The target is SixA, a phosphohistidine phosphatase from Actinomycetota. Its binding site here combines a proline-rich loop near the N terminus with neighbouring helices that carry many charged side chains.

The target sequence is: MQLYLVRHAEATPGDPDELRPLSDEGREQARELGERLRADGVAPDVVLTSPLLRARETGEALARATGARYEADARLAPGATVETVKEAVSGRGERVVVVGHQPDCGRIAATLGGGEEPRFPAAGMVVLQL

The binder is an antibody Fv, and the starting design is: VH: QVQLVQSGAEVKKPGSSVKVSCKASGYTFTSRNIHWVRQAPGQGLEWMGIIDAKFGLTYYNQRFKGRVTITADESTSTAYMELSSLRSEDTAVYYCARINLGLQGFAYWGQGTLVTVSS VL: DIVMTQTPLSLSVTPGQPASISCRSSQSLLSKRGEYFLHWYLQKPGQSPQLLIYKASNRLSGVPDRFSGSGSGTDFTLKISRVEAEDVGVYYCMQNVKTPPTFGQGTKLEIK

Predicted structure:
């Protein structure tokens, strides 16, 4: 399976943290990433997100651009690990997008890739094998 | 020209419920959260809760002990606040409000809805 | 909850004279981004609150320059250099650094 590991796009500051929406720039970042996936012919079987608003908004934009289904999963909330990601994506298809948070995304990518932790900007993405 | 237009004044009996509407225009309704704030006569402002207009995620002030329910209807660009088990101390003007994201303050307010609770 | 305390609760000011309103919080209002999420509102008689000053010291566009905000940590001030008749109303400070957002009790400004 190919894992498309995505850090949520830029969010506004505020409280409560779980209700911080994307900024206007973050919405453009998410739209641009979705267009890149579509233009590259990536057809995810599903887009899974952290339950936090900024991740849901990011994932919905990606799902809309690629024609995939979107779903939130509590195992992808801040504190996600390789193990919780493996549980969330199990049985979900051959190409799965996961929208999560830093520092989790960088740590997961380093563990699965066996190398140096990649930089994960807002709306950054790394493709990994599971 | 962001506008928040609220439903009209209401008179309610103790123990009943009230549902106040807030119709938004001048922006993409699902792009911003809606807050609810109330003001008892001659008194200050009290925050009640927030809703995300896209997915319906909510967060409430614990002072209301589950008496407040906030909802949103994307198809009509309208948020609602329902307060149940009304008491006389719930007599207040109820406002919907929206943050300007760059400012972080409540830059946009509805006109207010007076709810009077009396027997 | 963060308690917001305004002083004075009432001001009576001769037109053209300065006014100063203090707002103190029970906790620091410094956000993780290094900004103070402390805002000032004016509620004119019969109207909804209107934002004047955001993030402690920034005037909203269209607010006269006789209004200024300052402060840091837990101690904030709104100043009006020359009070005019249109400034009558109730002034509130508000924090939204931590849920729930909380307001000061208000300061009523009247003209002598």
């Amino acid at each position: 399976m190919q894992l498309y590991l995505v850090r949520h796009a830029e969010a506004t500051p505020g409280d409560p943290d779980e209700l911080r929406p994307l900024s206007d720039e973050g919405r453009e970042q998410a739209r641009e990433l979705g267009e890149r996936l579509r233009a590259d012919g990536v057809a995810p079987d599903v887009v899974l997100t952290s339950p936090l608003l900024r991740a849901r908004e990011t994932g919905e934009a990606l799902a809309r651009a690629t024609g995939a289904r979107y779903e939130a999963d509590a195992r992808l909330a801040p504190g996600a690990t390789v193990e919780t990601v493996k549980e969330a994506v199990s049985g979900r298809g051959e190409r799965v997008v996961v929208v999560g948070h830093q520092p989790d995304c960088g740590r997961i990518a380093a563990t699965l890739g066996g190398g140096e932790e990649p930089r994960f900007p807002a709306a950054g993405m790394v493709v990994l094998q599971l | 020209q962001v506008q928040l237009v609220q439903s009209g004044a209401e008179v309610k009996k103790p123990g009943s419920s009230v549902k106040v509407s807030c119709k938004a225009s001048g922006y993409t309704f699902t792009s911003r959260n809606i807050h609810w704030v109330r003001q008892a006569p001659g008194q200050g402002l009290e925050w009640m809760g927030i809703i995300d207009a896209k997915f319906g995620l909510t967060y409430y002030n614990q002072r209301f002990k589950g008496r407040v329910t906030i909802t949103a209807d994307e198809s009509t660009s309208t948020a609602y606040m329902e307060l149940s088990s009304l008491r006389s101390e719930d007599t207040a003007v109820y406002y919907c409000a929206r943050i300007n994201l760059g400012l972080q303050g409540f830059a946009y307010w509805g006109q207010g809805t007076l709810v009077t609770v009396s027997s | 909850d963060i308690v917001m305390t305004q002083t004075p609760l009432s001001l009576s000011v001769t037109p053209g004279q300065p006014a100063s309103i203090s707002c103190r919080s029970s906790q620091s209002l410094l956000s993780k981004r290094g900004e103070y999420f402390l805002h000032w509102y004016l509620q004119k008689p019969g109207q909804s609150p209107q934002l004047l000053i955001y993030k402690a010291s920034n005037r909203l566009s269209g607010v006269p320059d006789r209004f200024s905000g300052s402060g840091s940590g837990t101690d904030f001030t709104l100043k009006i250099s020359r009070v005019e008749a249109e400034d009558v109303g109730v002034y509130y400070c508000m924090q939204n650094v931590k849920t729930p957002p909380t307001f000061g009790q208000g300061t009523k400004l009247e003209i002598k």

Residues are numbered sequentially along each chain, not by an antibody scheme. Nothing here is measured in a laboratory: the structures are predicted, and each effect is judged by a computed score for the interface.

In the starting design, the light chain meets the target loop between A11 and P16. The heavy chain touches the same loop, places CDR-H1 beside target D24 and R27, and lays CDR-H2 against the helix bearing target L53, R56, E57 and E60. Each mutant carries one replacement in the best design so far and is compared with that design.

The first replacement is heavy-chain N33→W, in CDR-H1, where the asparagine forms a hydrogen bond to the backbone of target L19. The mutant ranks far lower, and the asparagine stays. No reliable binding geometry is predicted, so the tryptophan's contacts cannot be read. Its bulky ring probably cannot fit where a small amide reaches the target backbone.

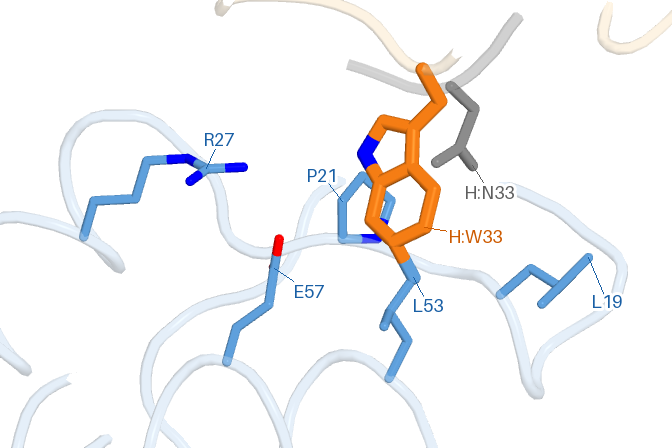
Heavy-chain N33→W is shown with the old side chain in gray, the new one in orange, and target L19, P21, R27, L53 and E57 in blue. Each close-up shows one of several predicted models, with close polar atoms joined by dashes; some don't hold up in repeat predictions, and the text doesn't count them.

Light-chain F37→R exchanges a CDR-L1 ring that rests on target P13 for a long, charged side chain. By the score, this mutant is far inferior, and it is discarded. The antibody can no longer be placed on the target with confidence. Aromatic faces pair well with proline rings, and a flexible arginine that is costly to remove from water is likely a poor substitute.

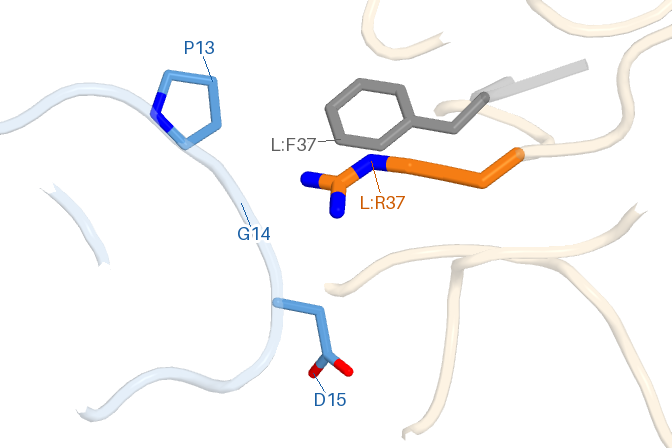
Light-chain F37→R is shown with target P13, G14 and D15.

Heavy-chain S31→Y alters a CDR-H1 residue whose backbone is hydrogen-bonded to target R27. The mutant is predicted to bind much more tightly and becomes the best design so far. Tyrosine keeps the backbone bond and also lies against R27, plausibly gaining from the attraction between an aromatic ring and a guanidinium group. Heavy-chain K54 meanwhile loses both its salt bridge to target E60 and its proximity to the like-charged target R64.

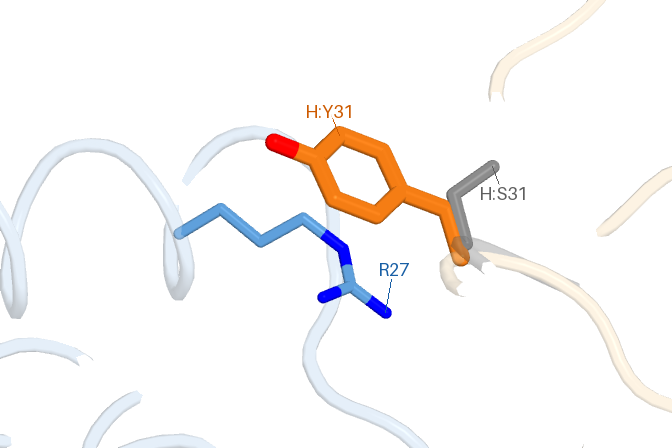
Heavy-chain S31→Y is shown with target R27.

In CDR-H2, heavy-chain T58→S removes a methyl group from a residue that only grazes target L19. The result ranks far lower, so threonine is retained. Serine grazes L19 too, and the direct contacts do not explain the drop. Heavy-chain D52 now lies near target E57, however, suggesting that the loop may shift and bring two negative charges together.

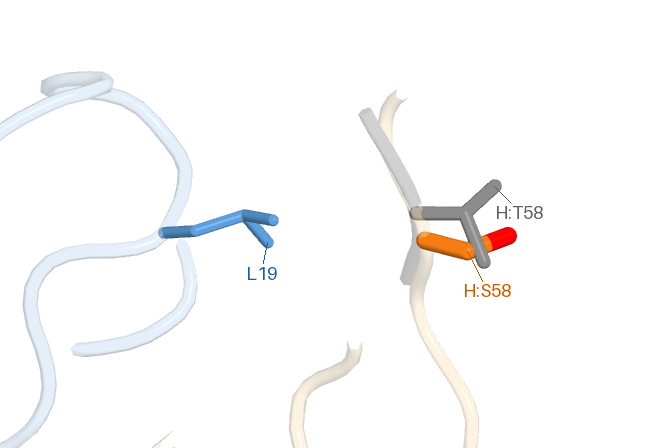
Heavy-chain T58→S is shown with target L19.

Heavy-chain Y31→H puts a smaller ring in place of the tyrosine lying against target R27. The two designs rank about equally, and tyrosine stays. Histidine preserves both the backbone hydrogen bond and the side-chain contact, which suggests that an imidazole offers enough flat surface and that the tyrosine hydroxyl is dispensable.

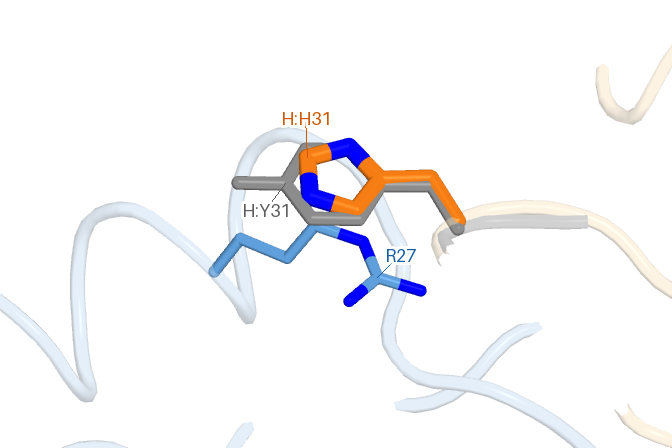
Heavy-chain Y31→H is shown with target R27.

Heavy-chain Y31→A trades the same ring on target R27 for a methyl group. Binding is predicted to be weaker, and the mutant is set aside. The backbone bond survives, but the side-chain contact with R27 disappears, a likely cause of the decline. Elsewhere, heavy-chain K54 approaches target R64, heavy-chain Y59 gains contact with target E18, and light-chain T99 loses its bond to the backbone of target D15.

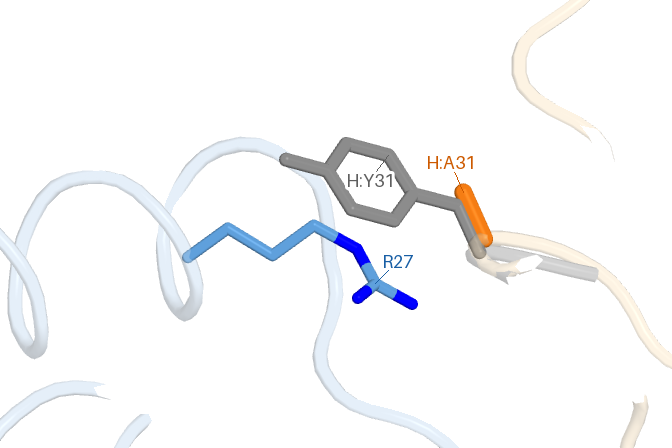
Heavy-chain Y31→A is shown with target R27.

In CDR-H3, heavy-chain L101→R places a charge where leucine leans on target T12. The score is essentially unchanged, and leucine remains. Arginine gives up the T12 contact and only brushes target D24, without forming a salt bridge. The leucine contact therefore seems to contribute little.

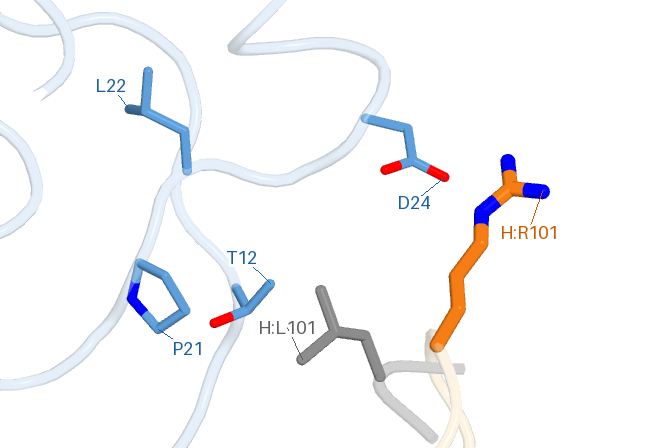
Heavy-chain L101→R is shown with target T12, P21, L22 and D24.

Heavy-chain Y59→L substitutes an aliphatic side chain for the CDR-H2 ring touching target P16. This mutant is predicted to bind about as tightly as the best design so far and is not carried forward. Leucine also covers P16, so nonpolar surface appears sufficient at this position, with or without a ring.

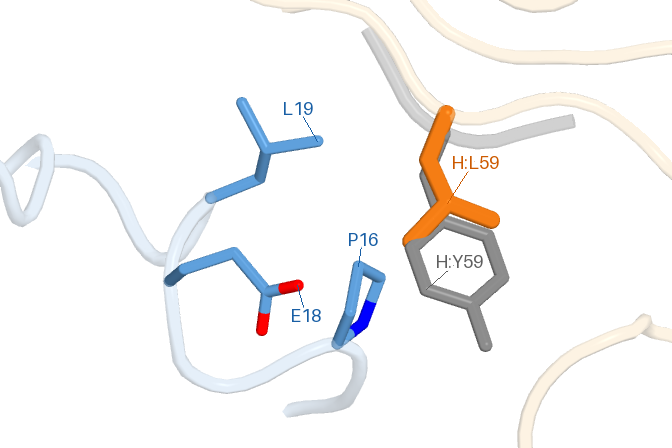
Heavy-chain Y59→L is shown with target P16, E18 and L19.

Light-chain T99→S trims a CDR-L3 threonine that touches target P16 and bonds to target D15 through both backbone and side chain. The ranking hardly moves, and threonine is kept. Serine maintains the hydrogen bonds, while its close contact shifts from P16 to D15. The shared hydroxyl and backbone probably matter more than the methyl group.

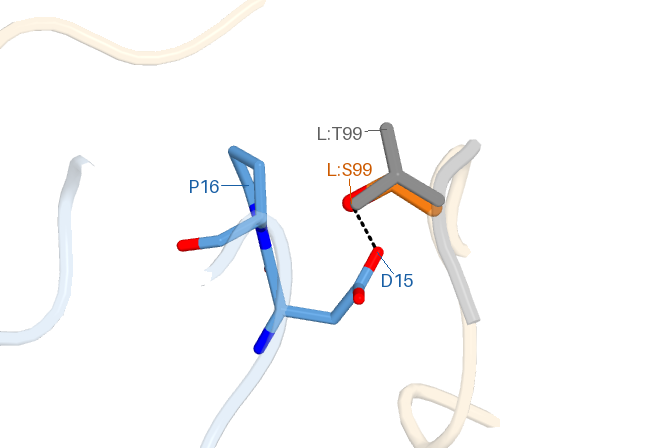
Light-chain T99→S is shown with target D15 and P16.

Heavy-chain Y31→D introduces a negative charge where tyrosine meets the positive target R27. The mutant is inferior by the score, leaving tyrosine in place. Aspartate keeps the backbone bond, still touches R27 and adds a salt bridge to it, while heavy-chain K54 regains its salt bridge to target E60 and its closeness to target R64. The new ion pair may not repay the cost of stripping water from the charges and giving up the ring.

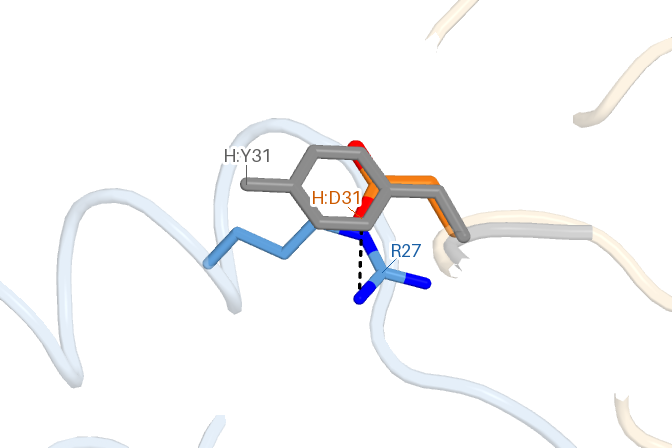
Heavy-chain Y31→D is shown with target R27.

Heavy-chain L101→M swaps the branched side chain on target T12 for a longer, more flexible one. Predicted binding stays about level, so leucine is again retained. Methionine touches both T12 and target P21. Together with the arginine mutant, this points to a tolerant position where an added contact is worth little.

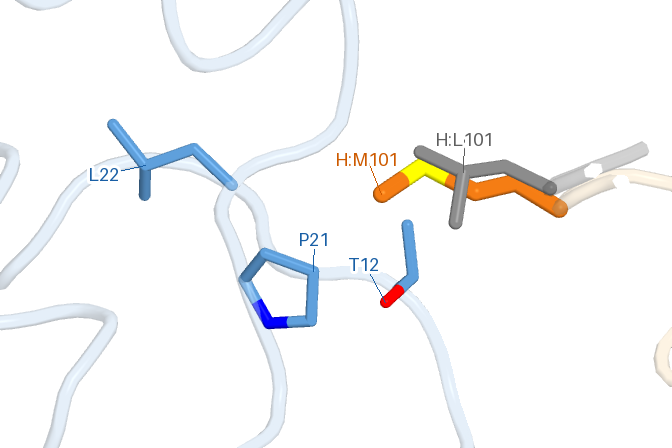
Heavy-chain L101→M is shown with target T12, P21 and L22.

Heavy-chain Y31→W enlarges the ring that lies against target R27. It ranks lower and is not adopted. Tryptophan retains the backbone bond and the side-chain contact, so the contacts alone do not account for the loss. Across the variants at this position, a single ring seems to suit R27 best, perhaps because the larger indole sits less comfortably.

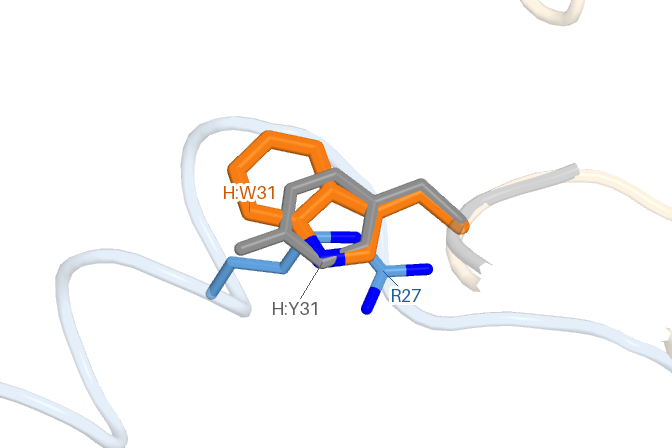
Heavy-chain Y31→W is shown with target R27.

Heavy-chain D52→W puts a large aromatic residue in CDR-H2, where aspartate sits against target L53. Much weaker binding is predicted, and aspartate stays. The prediction yields no dependable arrangement of the complex. Although a leucine neighbour might seem to invite a hydrophobic partner, there is probably too little room for one this large.

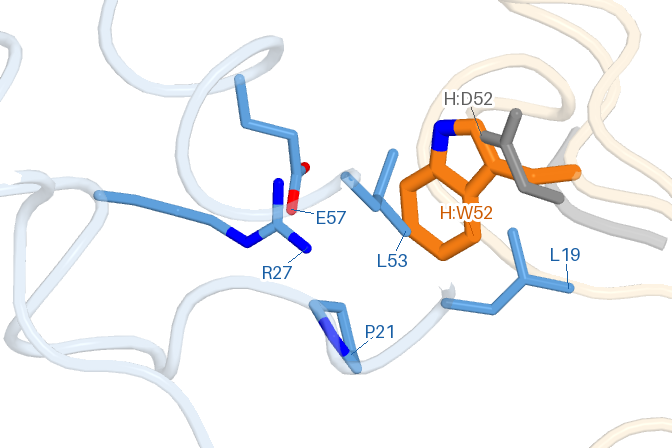
Heavy-chain D52→W is shown with target L19, P21, R27, L53 and E57.

Light-chain P101→Y changes a CDR-L3 proline that has no consistent contact with the target. The mutant is superior by the score and becomes the best design so far, carrying heavy-chain Y31 with it. The new tyrosine forms a hydrogen bond to the backbone of target D15, while light-chain T99 loses its own bond to that backbone. The longer side chain plausibly spans a gap and holds the target loop in a better geometry.

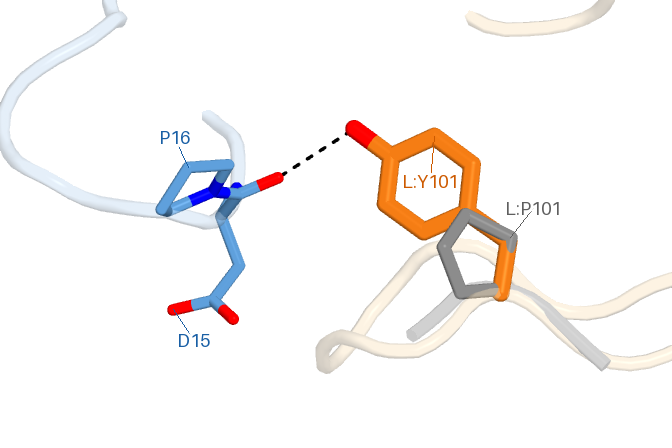
Light-chain P101→Y is shown with target D15 and P16.

Heavy-chain G102→K adds a long, positive side chain to CDR-H3, where glycine makes no lasting target contact. This mutant ranks higher and takes over as the best design so far. Lysine makes no lasting contact either, and heavy-chain K54 and F55 both lose touch with target E60, so the contacts leave the gain unexplained. A less flexible loop or longer-range attraction to acidic residues such as target D24 is possible.

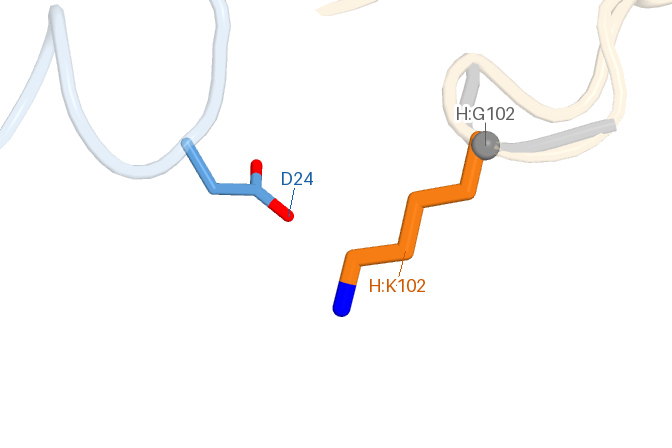
Heavy-chain G102→K is shown with target D24.

Heavy-chain F55→Y adds a hydroxyl to the CDR-H2 ring nestled among target L53, R56, E57 and Y70. The score does not clearly separate the two designs, and phenylalanine remains. Tyrosine gains a hydrogen bond to Y70 but loses contact with E57, and heavy-chain L57 no longer touches target R56. These changes may roughly cancel.

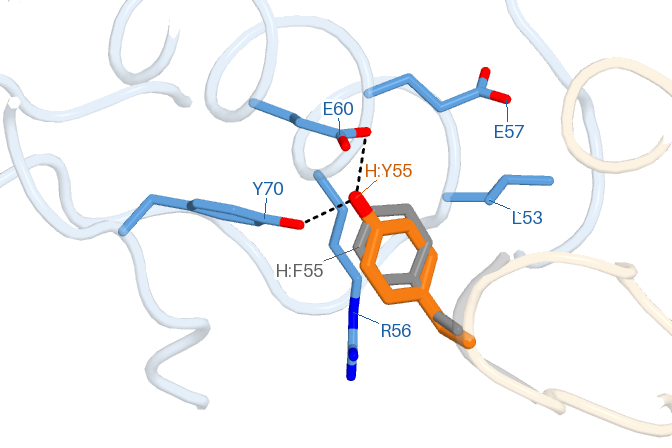
Heavy-chain F55→Y is shown with target L53, R56, E57, E60 and Y70.

The best design overall combines heavy-chain S31→Y, light-chain P101→Y and heavy-chain G102→K. It ranks far higher than the starting design, and its interface is predicted with confidence.

Its sequence is: VH: QVQLVQSGAEVKKPGSSVKVSCKASGYTFTYRNIHWVRQAPGQGLEWMGIIDAKFGLTYYNQRFKGRVTITADESTSTAYMELSSLRSEDTAVYYCARINLKLQGFAYWGQGTLVTVSS VL: DIVMTQTPLSLSVTPGQPASISCRSSQSLLSKRGEYFLHWYLQKPGQSPQLLIYKASNRLSGVPDRFSGSGSGTDFTLKISRVEAEDVGVYYCMQNVKTPYTFGQGTKLEIK

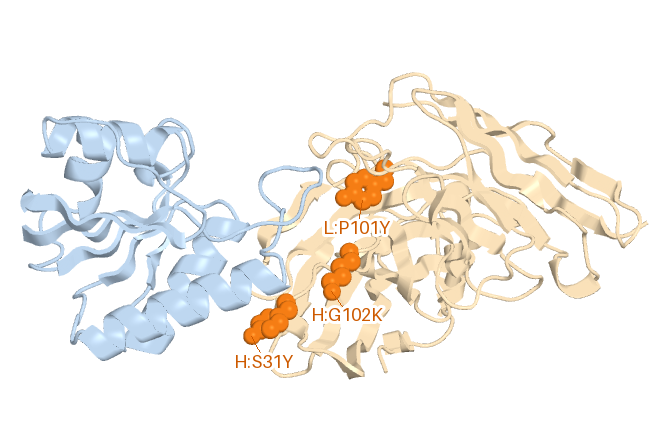
The whole final complex is shown with the target in pale blue, the binder in pale orange and the side chains that differ from the start as orange spheres.

On the target's helices, the predictions favor a single aromatic ring at heavy-chain position 31, tyrosine or histidine, against target R27. Serine, alanine, aspartate and tryptophan all rank below tyrosine there. Next to it, heavy-chain R32 forms a salt bridge with target D24, though no mutant tests its worth. Phenylalanine or tyrosine at heavy-chain position 55 covers target L53, R56 and Y70, with heavy-chain L57 alongside.

Along the target's loop, the predictions favor phenylalanine over arginine at light-chain position 37, facing target P13, and accept tyrosine or leucine at heavy-chain position 59, facing target P16. Hydrogen bonds come from heavy-chain N33 to the backbone of target L19, from threonine or serine at light-chain position 99 to target D15, and from light-chain Y101 to the D15 backbone.

Heavy-chain position 101 tolerates leucine, methionine or arginine. Despite little direct contact, lysine is preferred to glycine at heavy-chain position 102, and threonine is strongly preferred to serine at heavy-chain position 58. The predictions argue against tryptophan in place of the compact heavy-chain N33 and D52, and against assuming that an extra salt bridge or hydrogen bond will by itself improve a design.